# Variants of a minibinder against a YbjN domain-containing protein

The target was a YbjN domain-containing protein from an Oscillospiraceae bacterium.

Target sequence: MLNTCAELFVENLKSKNLNFECGTTKSGDSVVEFPYSGKVAKMFFGGNDGGYLSIYVVYERVPEDKLSDVIFACNELNCRYKWVTFYVDSDNDVVLHDDAILSVSNAADEAFELLVRILKIGDEVKPDIMRAIYA

Starting binder sequence: SAKLDSLSPEERKEALRLIKKYHAKMAAIMKRGIANGGKRTPADRKEFNRLFKLAKDSGADYVILNIRIPQN

All structures and binding outcomes here were computed predictions, not measurements.

## 1. M30→L

Binder M30, in helix 2, rested against target I71, F72 and N75. With M30→L, predicted binding weakened, and the starting design remained the incumbent. The mutant could not be placed reliably, but branched leucine may have lacked methionine's reach and flexibility.

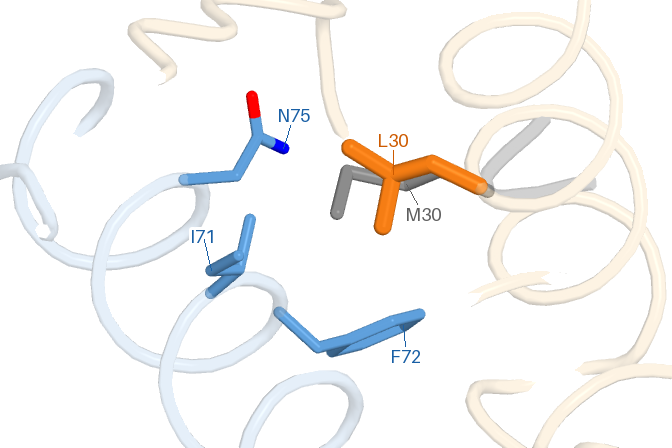
M30→L beside target I71, F72 and N75, with the old side chain gray, the new one orange and target residues blue. Each close-up shows one of several predicted models, with close polar atoms joined by dashes; a bond that most other predictions lack is treated as absent in the text.

## 2. R45→L + N49→I + I64→T + I69→E

In binder helix 3, R45 formed a salt bridge with target D69, and N49 hydrogen-bonded to the target backbone at E64 and S68. Binder loop residue I64 touched target T85 and Y87, and I69 touched target E76 and C79. If I had to sum up the prediction, it would be far worse. No dependable pose emerged. Losing polar bonds or putting a carboxylate near E76 could have hurt, but neither was isolated.

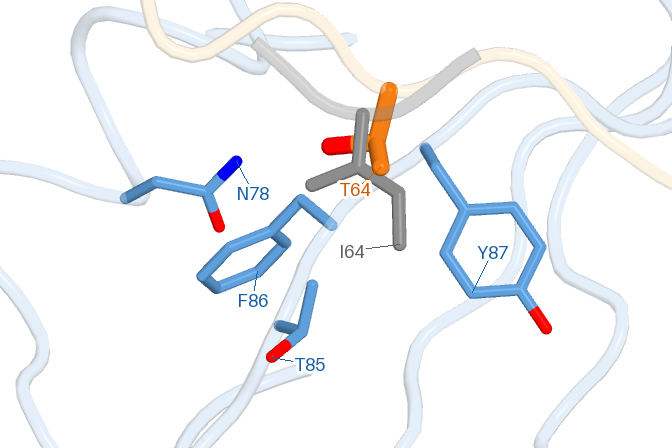
I64→T near target N78, T85, F86 and Y87.

## 3. R45→K

Binder R45, the partner of target D69, changed alone. Checked in silico, R45→K looked like an upgrade and became the incumbent. Lysine kept the salt bridge and also lay against target S68 and D69, while binder R40 stopped packing against D69. The slimmer cation probably fitted better.

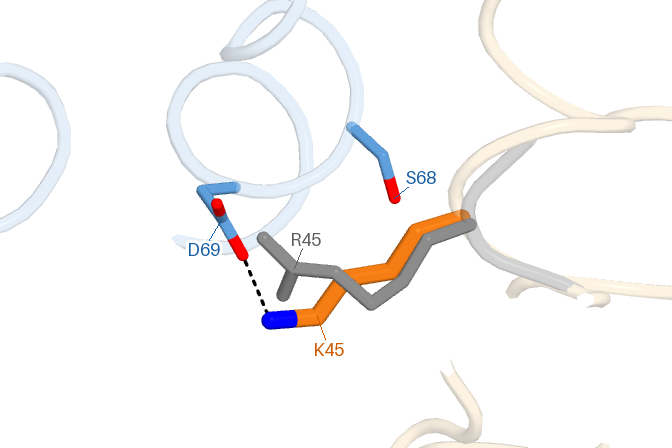
R45→K beside target S68 and D69.

## 4. R40→Q + A43→K + F48→L + I64→Q

Binder loop residue R40 paired with target D69, bonded to the S68 backbone and leaned on F72. In helix 3, A43 had no steady contact and F48 covered target S68 and I71; I64 lay on target T85 and Y87. With these mutations, modelled binding weakened. Q40 still reached S68 and F72 but lost the salt bridge, K43 found no lasting partner, and L48 and Q64 kept their neighbours. The missing bridge was one plausible cause.

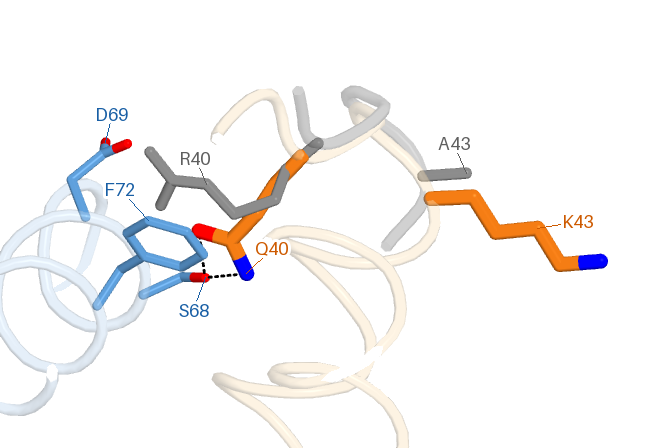
R40→Q + A43→K with target S68, D69 and F72.

## 5. N49→S

From helix 3, binder N49 bonded to the backbone of target E64 and S68. In a word, the prediction for N49→S was worse. Serine held only E64, presumably being too short to span both sites.

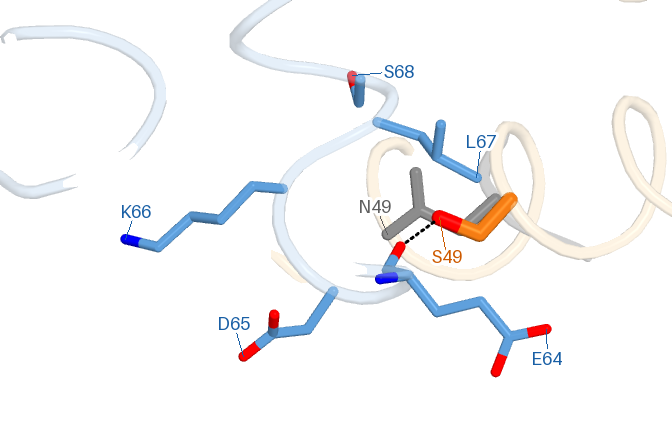
N49→S alongside target residues E64 through S68.

## 6. K56→H

Binder K56, further along helix 3, touched target S90 and hydrogen-bonded to N92. Checked computationally, K56→H looked like a major downgrade. The complex was too uncertain to interpret, though a rigid ring may have suited this spot poorly.

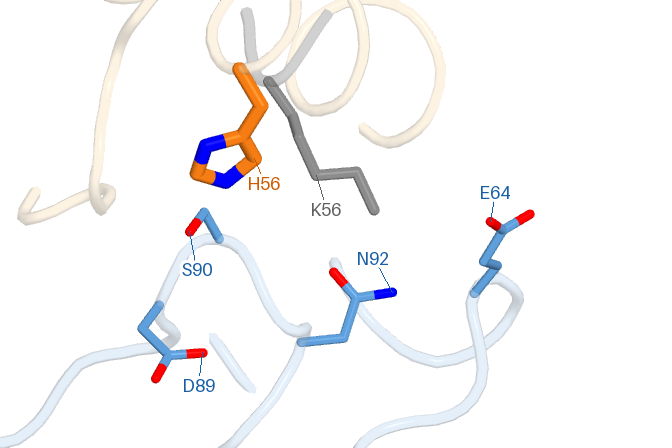
K56→H near target E64, D89, S90 and N92.

## 7. R68→P

R68, in the binder's C-terminal loop, only grazed target C79. With R68→P, predicted binding improved, making this the incumbent. Proline's contact was just as marginal, so the gain had no obvious source at the interface. Its ring may have stiffened the loop in a useful shape.

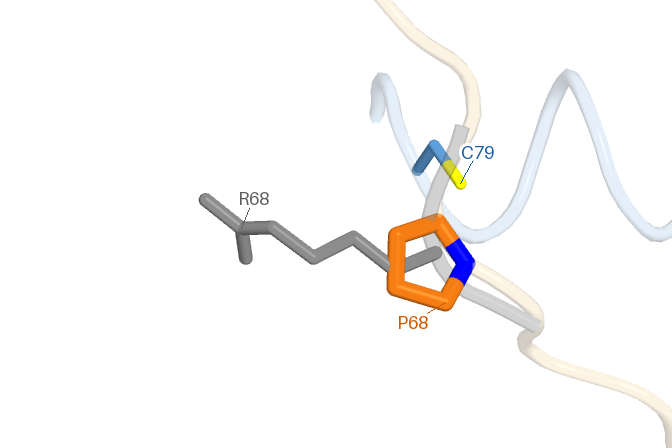
R68→P beside target C79.

## 8. R40→M

Binder loop residue R40 engaged target S68, D69 and F72. My one-word summary of the computed result would be worse. Methionine lay against S68 and F72 without the salt bridge or backbone hydrogen bond, and binder K56 lost its bond to target N92. Nonpolar contact apparently could not replace the guanidinium group.

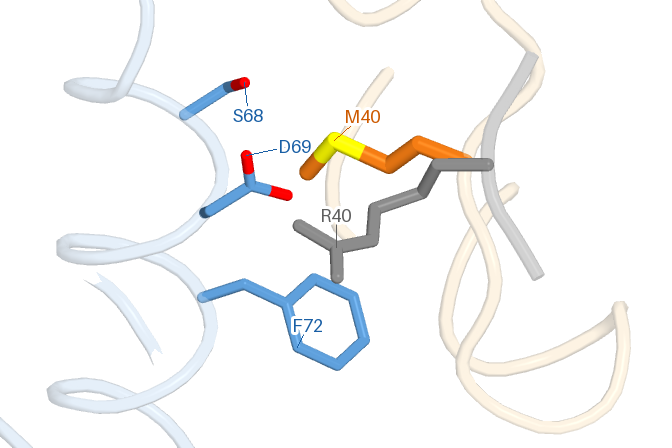
R40→M with target S68, D69 and F72.

## 9. N49→L + Y62→F + V63→L + I69→V

Binder N49 held the target backbone at E64 and S68. In the binder's loop, Y62 touched target Y87 and D89, V63 met target I71 and paired backbones with V88, and I69 covered target E76 and C79. In silico, this mutant looked like a steep downgrade.

L49 touched target E64 and L67 without hydrogen bonds, F62 kept only Y87, and L63 and V69 merely brushed the surface. Binder R40 gained packing with target D69, but F52 lost target V88, and L65 traded target I71 for N75. The damage was probably cumulative.

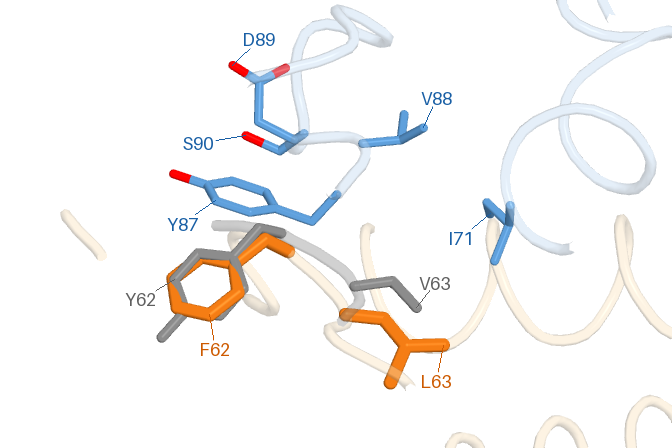
Y62→F + V63→L near target I71 and Y87 through S90.

## 10. K56→N

Binder K56 rested on target S90 and bonded to its backbone and to N92. With K56→N, predicted binding held about steady, and the incumbent stayed. Asparagine only touched S90; binder V63 also lost its bond to target V88, and L65 its contact with target I71. Lysine's hydrogen bonds thus seemed dispensable, suggesting that histidine's problem had been shape.

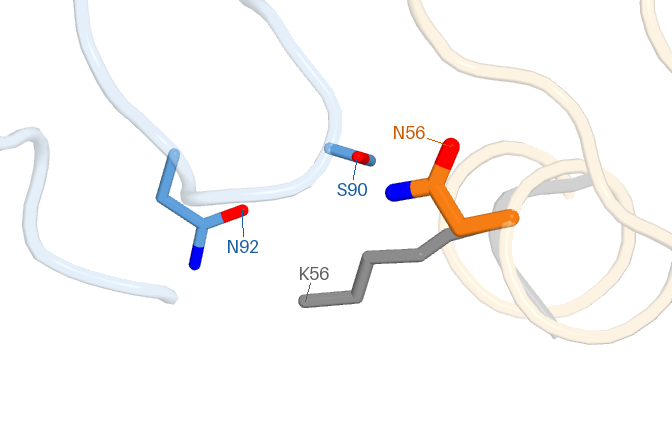
K56→N beside target S90 and N92.

## 11. F52→D

Binder F52, in helix 3, sat on target L67, I71 and V88. Summed up briefly, the prediction was much worse. Aspartate made no steady contact and the pose shifted, costing binder M30, K56 and Y62 interactions with target N75, S90 and D89, respectively. This hydrophobic patch probably could not accommodate a small, charged group.

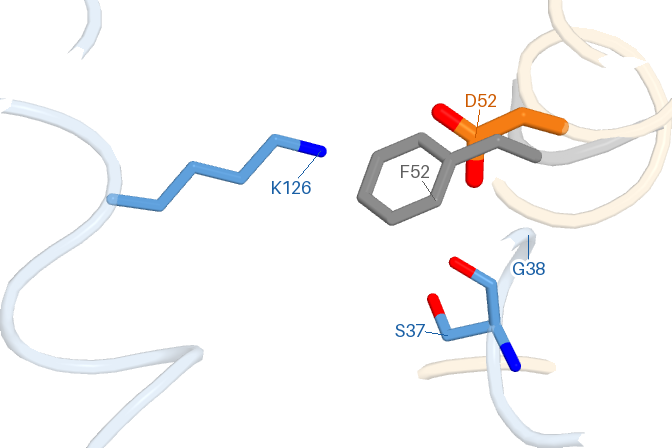
F52→D, with the old binder laid onto the new pose and target S37, G38 and K126 drawn.

## 12. R40→I

Binder R40 reached from its loop to target D69, F72 and the S68 backbone. Checked in silico, R40→I looked like a downgrade. Isoleucine retained only F72. Binder K45 and N49 lost their hold on target S68, while M30 moved from target N75 to S68 and binder L65 picked up N75. Again, the position seemed to need a long cation.

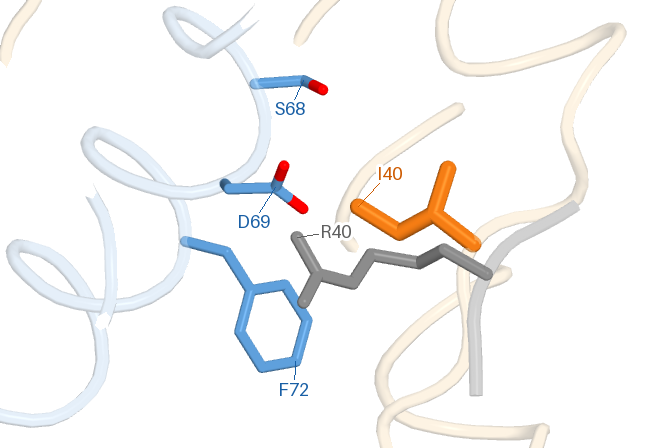
R40→I with target S68, D69 and F72.

## 13. I64→Q

Binder loop residue I64 lay across target strand residues T85 and Y87. With I64→Q alone, modelled binding improved, and the mutant became the incumbent. Its partners were unchanged, leaving the gain unexplained, though an amide might suit these hydroxyl-bearing neighbours. Mutant 4's loss therefore probably came from its other mutations.

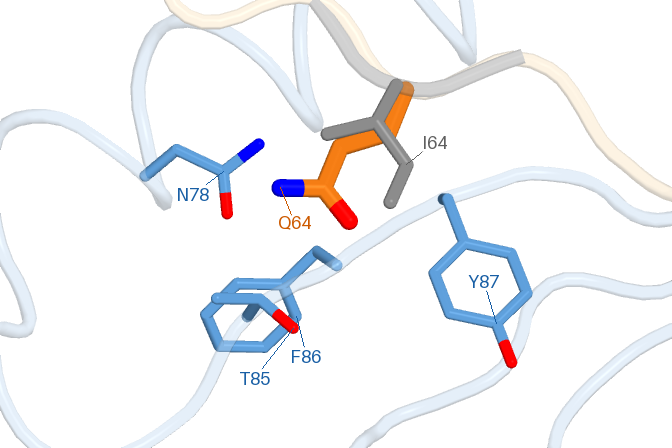
I64→Q near target N78, T85, F86 and Y87.

## 14. M30→F + F48→N + Q64→N + I69→T

Binder M30 and F48 converged on target I71 from helices 2 and 3. In the loop, Q64 touched target T85 and Y87, and I69 target E76 and C79. If I had to sum up this prediction, it would be far worse. There was no trustworthy pose, but remodelling several hydrophobic contacts at once may have spoiled the fit.

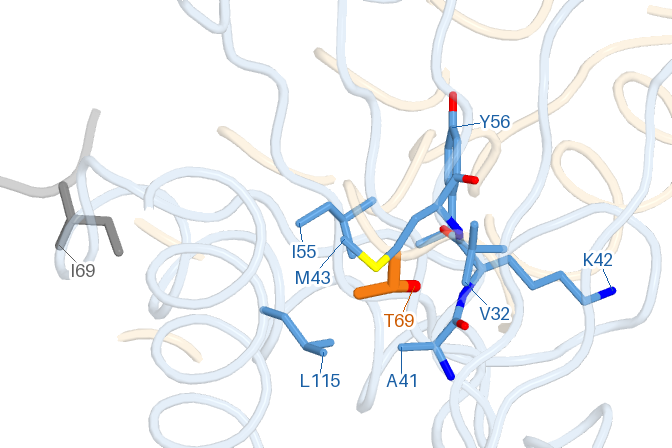
I69→T, with the mutant laid onto the earlier design's pose and target V32, A41, K42, M43, I55, Y56 and L115 drawn.

## 15. A27→E + S58→N + Y62→R + L65→F

Binder A27 (helix 2) and S58 (helix 3) had no stable target contacts. Loop residue Y62 touched target Y87 and D89, while L65 met target I71 and bonded through its backbone to N78. Computationally, the combination looked like an upgrade and became the incumbent.

E27 and N58 remained unengaged. R62 gave up D89 but both touched and hydrogen-bonded to Y87, and F65 added target N75 to leucine's contacts. Either the new bond or the larger side chain could have helped; neither was tested alone.

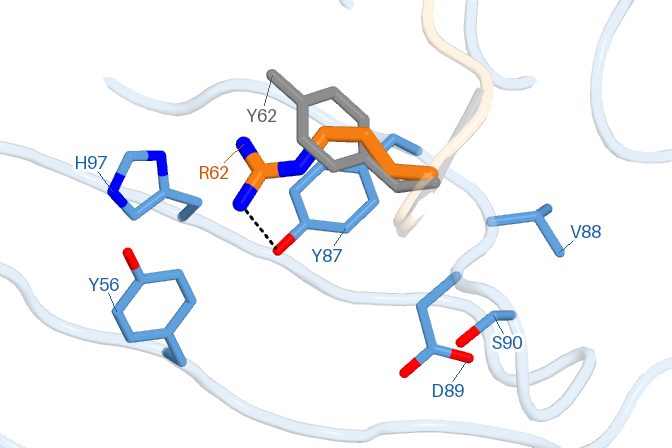
Y62→R among target Y56, Y87 through S90, and H97.

## 16. I67→S

Binder loop residue I67 bonded through its backbone to target N75. With I67→S, predicted binding weakened. That bond survived, but binder K45 lost packing with target D69, and K56 and R62 lost hydrogen bonds to target N92 and Y87. Isoleucine's bulk may have steadied the loop.

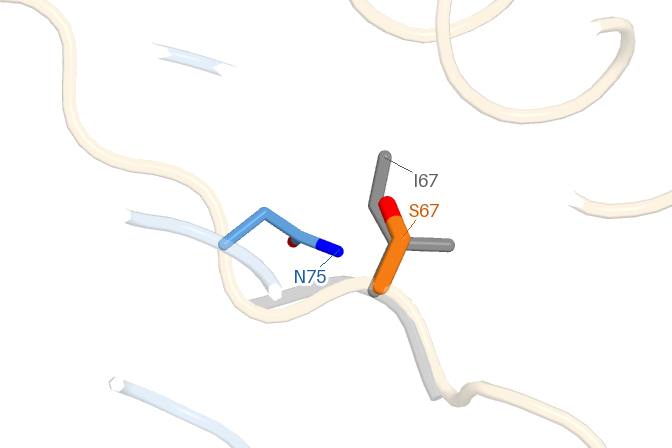
I67→S beside target N75.

## 17. I69→V

Binder loop residue I69 rested on target E76 and C79. In a word, the computed effect was neutral, and the incumbent stayed. Valine only skimmed target N75, E76 and C79, so close packing here appeared optional, and this mutation alone was unlikely to explain mutant 9.

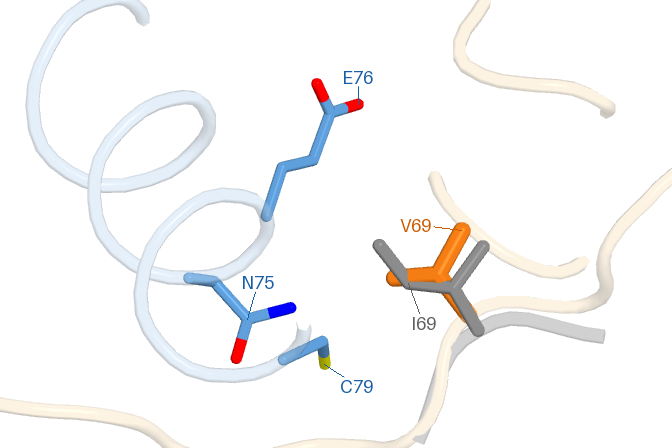
I69→V near target N75, E76 and C79.

## 18. R40→P + F48→Y + R62→S + I69→T

Binder R40 engaged target S68, D69 and F72, and helical F48 covered target L67, S68 and I71. In the terminal loop, R62 held target Y87, and I69 met target E76 and C79. Checked in silico, this looked like a severe downgrade. No reliable pose resulted. Removing both arginines' polar bonds was a plausible, unisolated cause.

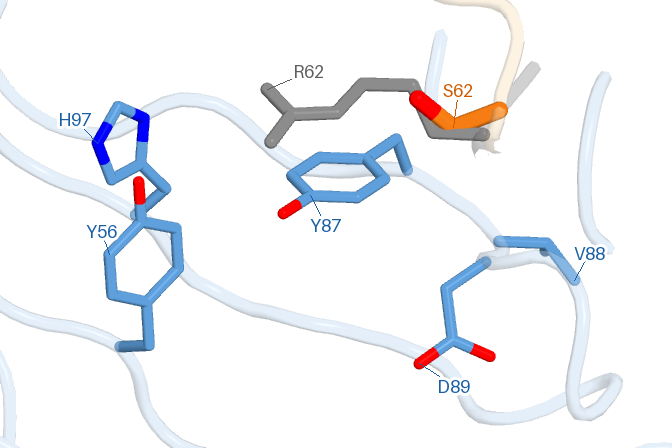
R62→S among target Y56, Y87, V88, D89 and H97.

## What the predictions favored

Mutant 15 ranked best, with far better predicted binding than the start. It carried A27→E + R45→K + S58→N + Y62→R + I64→Q + L65→F + R68→P.

Final binder sequence: SAKLDSLSPEERKEALRLIKKYHAKMEAIMKRGIANGGKRTPADKKEFNRLFKLAKDNGADRVQFNIPIPQN

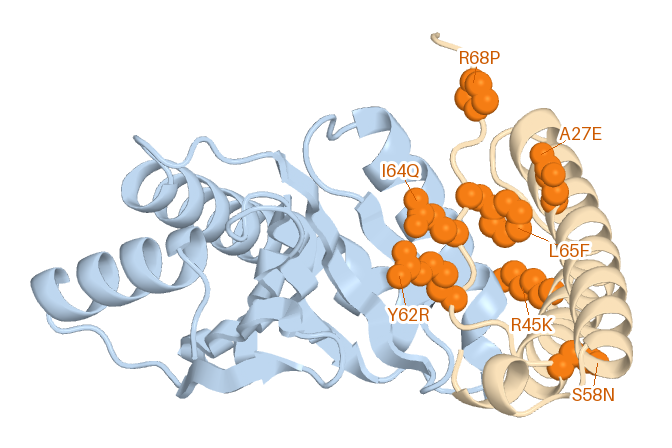
The final complex, with the target pale blue, the binder pale orange and side chains that differ from the start as orange spheres.

The predictions favored hydrophobic cover for target L67, I71, F72 and V88, supplied by binder M30, I34, F48 and F52. Beside it, they preferred cations facing target D69, namely arginine at binder position 40 and lysine at 45, with asparagine at 49 spanning the target backbone.

The binder's terminal loop contributed backbone hydrogen bonds to target N75, N78, V88 and S90. There, the predictions favored Q64, I67 and P68, with R62 and F65 supported only as part of a group. Asparagine at 56 and valine at 69 were tolerated. The substitutions to avoid were above all aspartate at 52 and histidine at 56, followed by nonpolar residues at 40, leucine at 30 and serine at 49 or 67.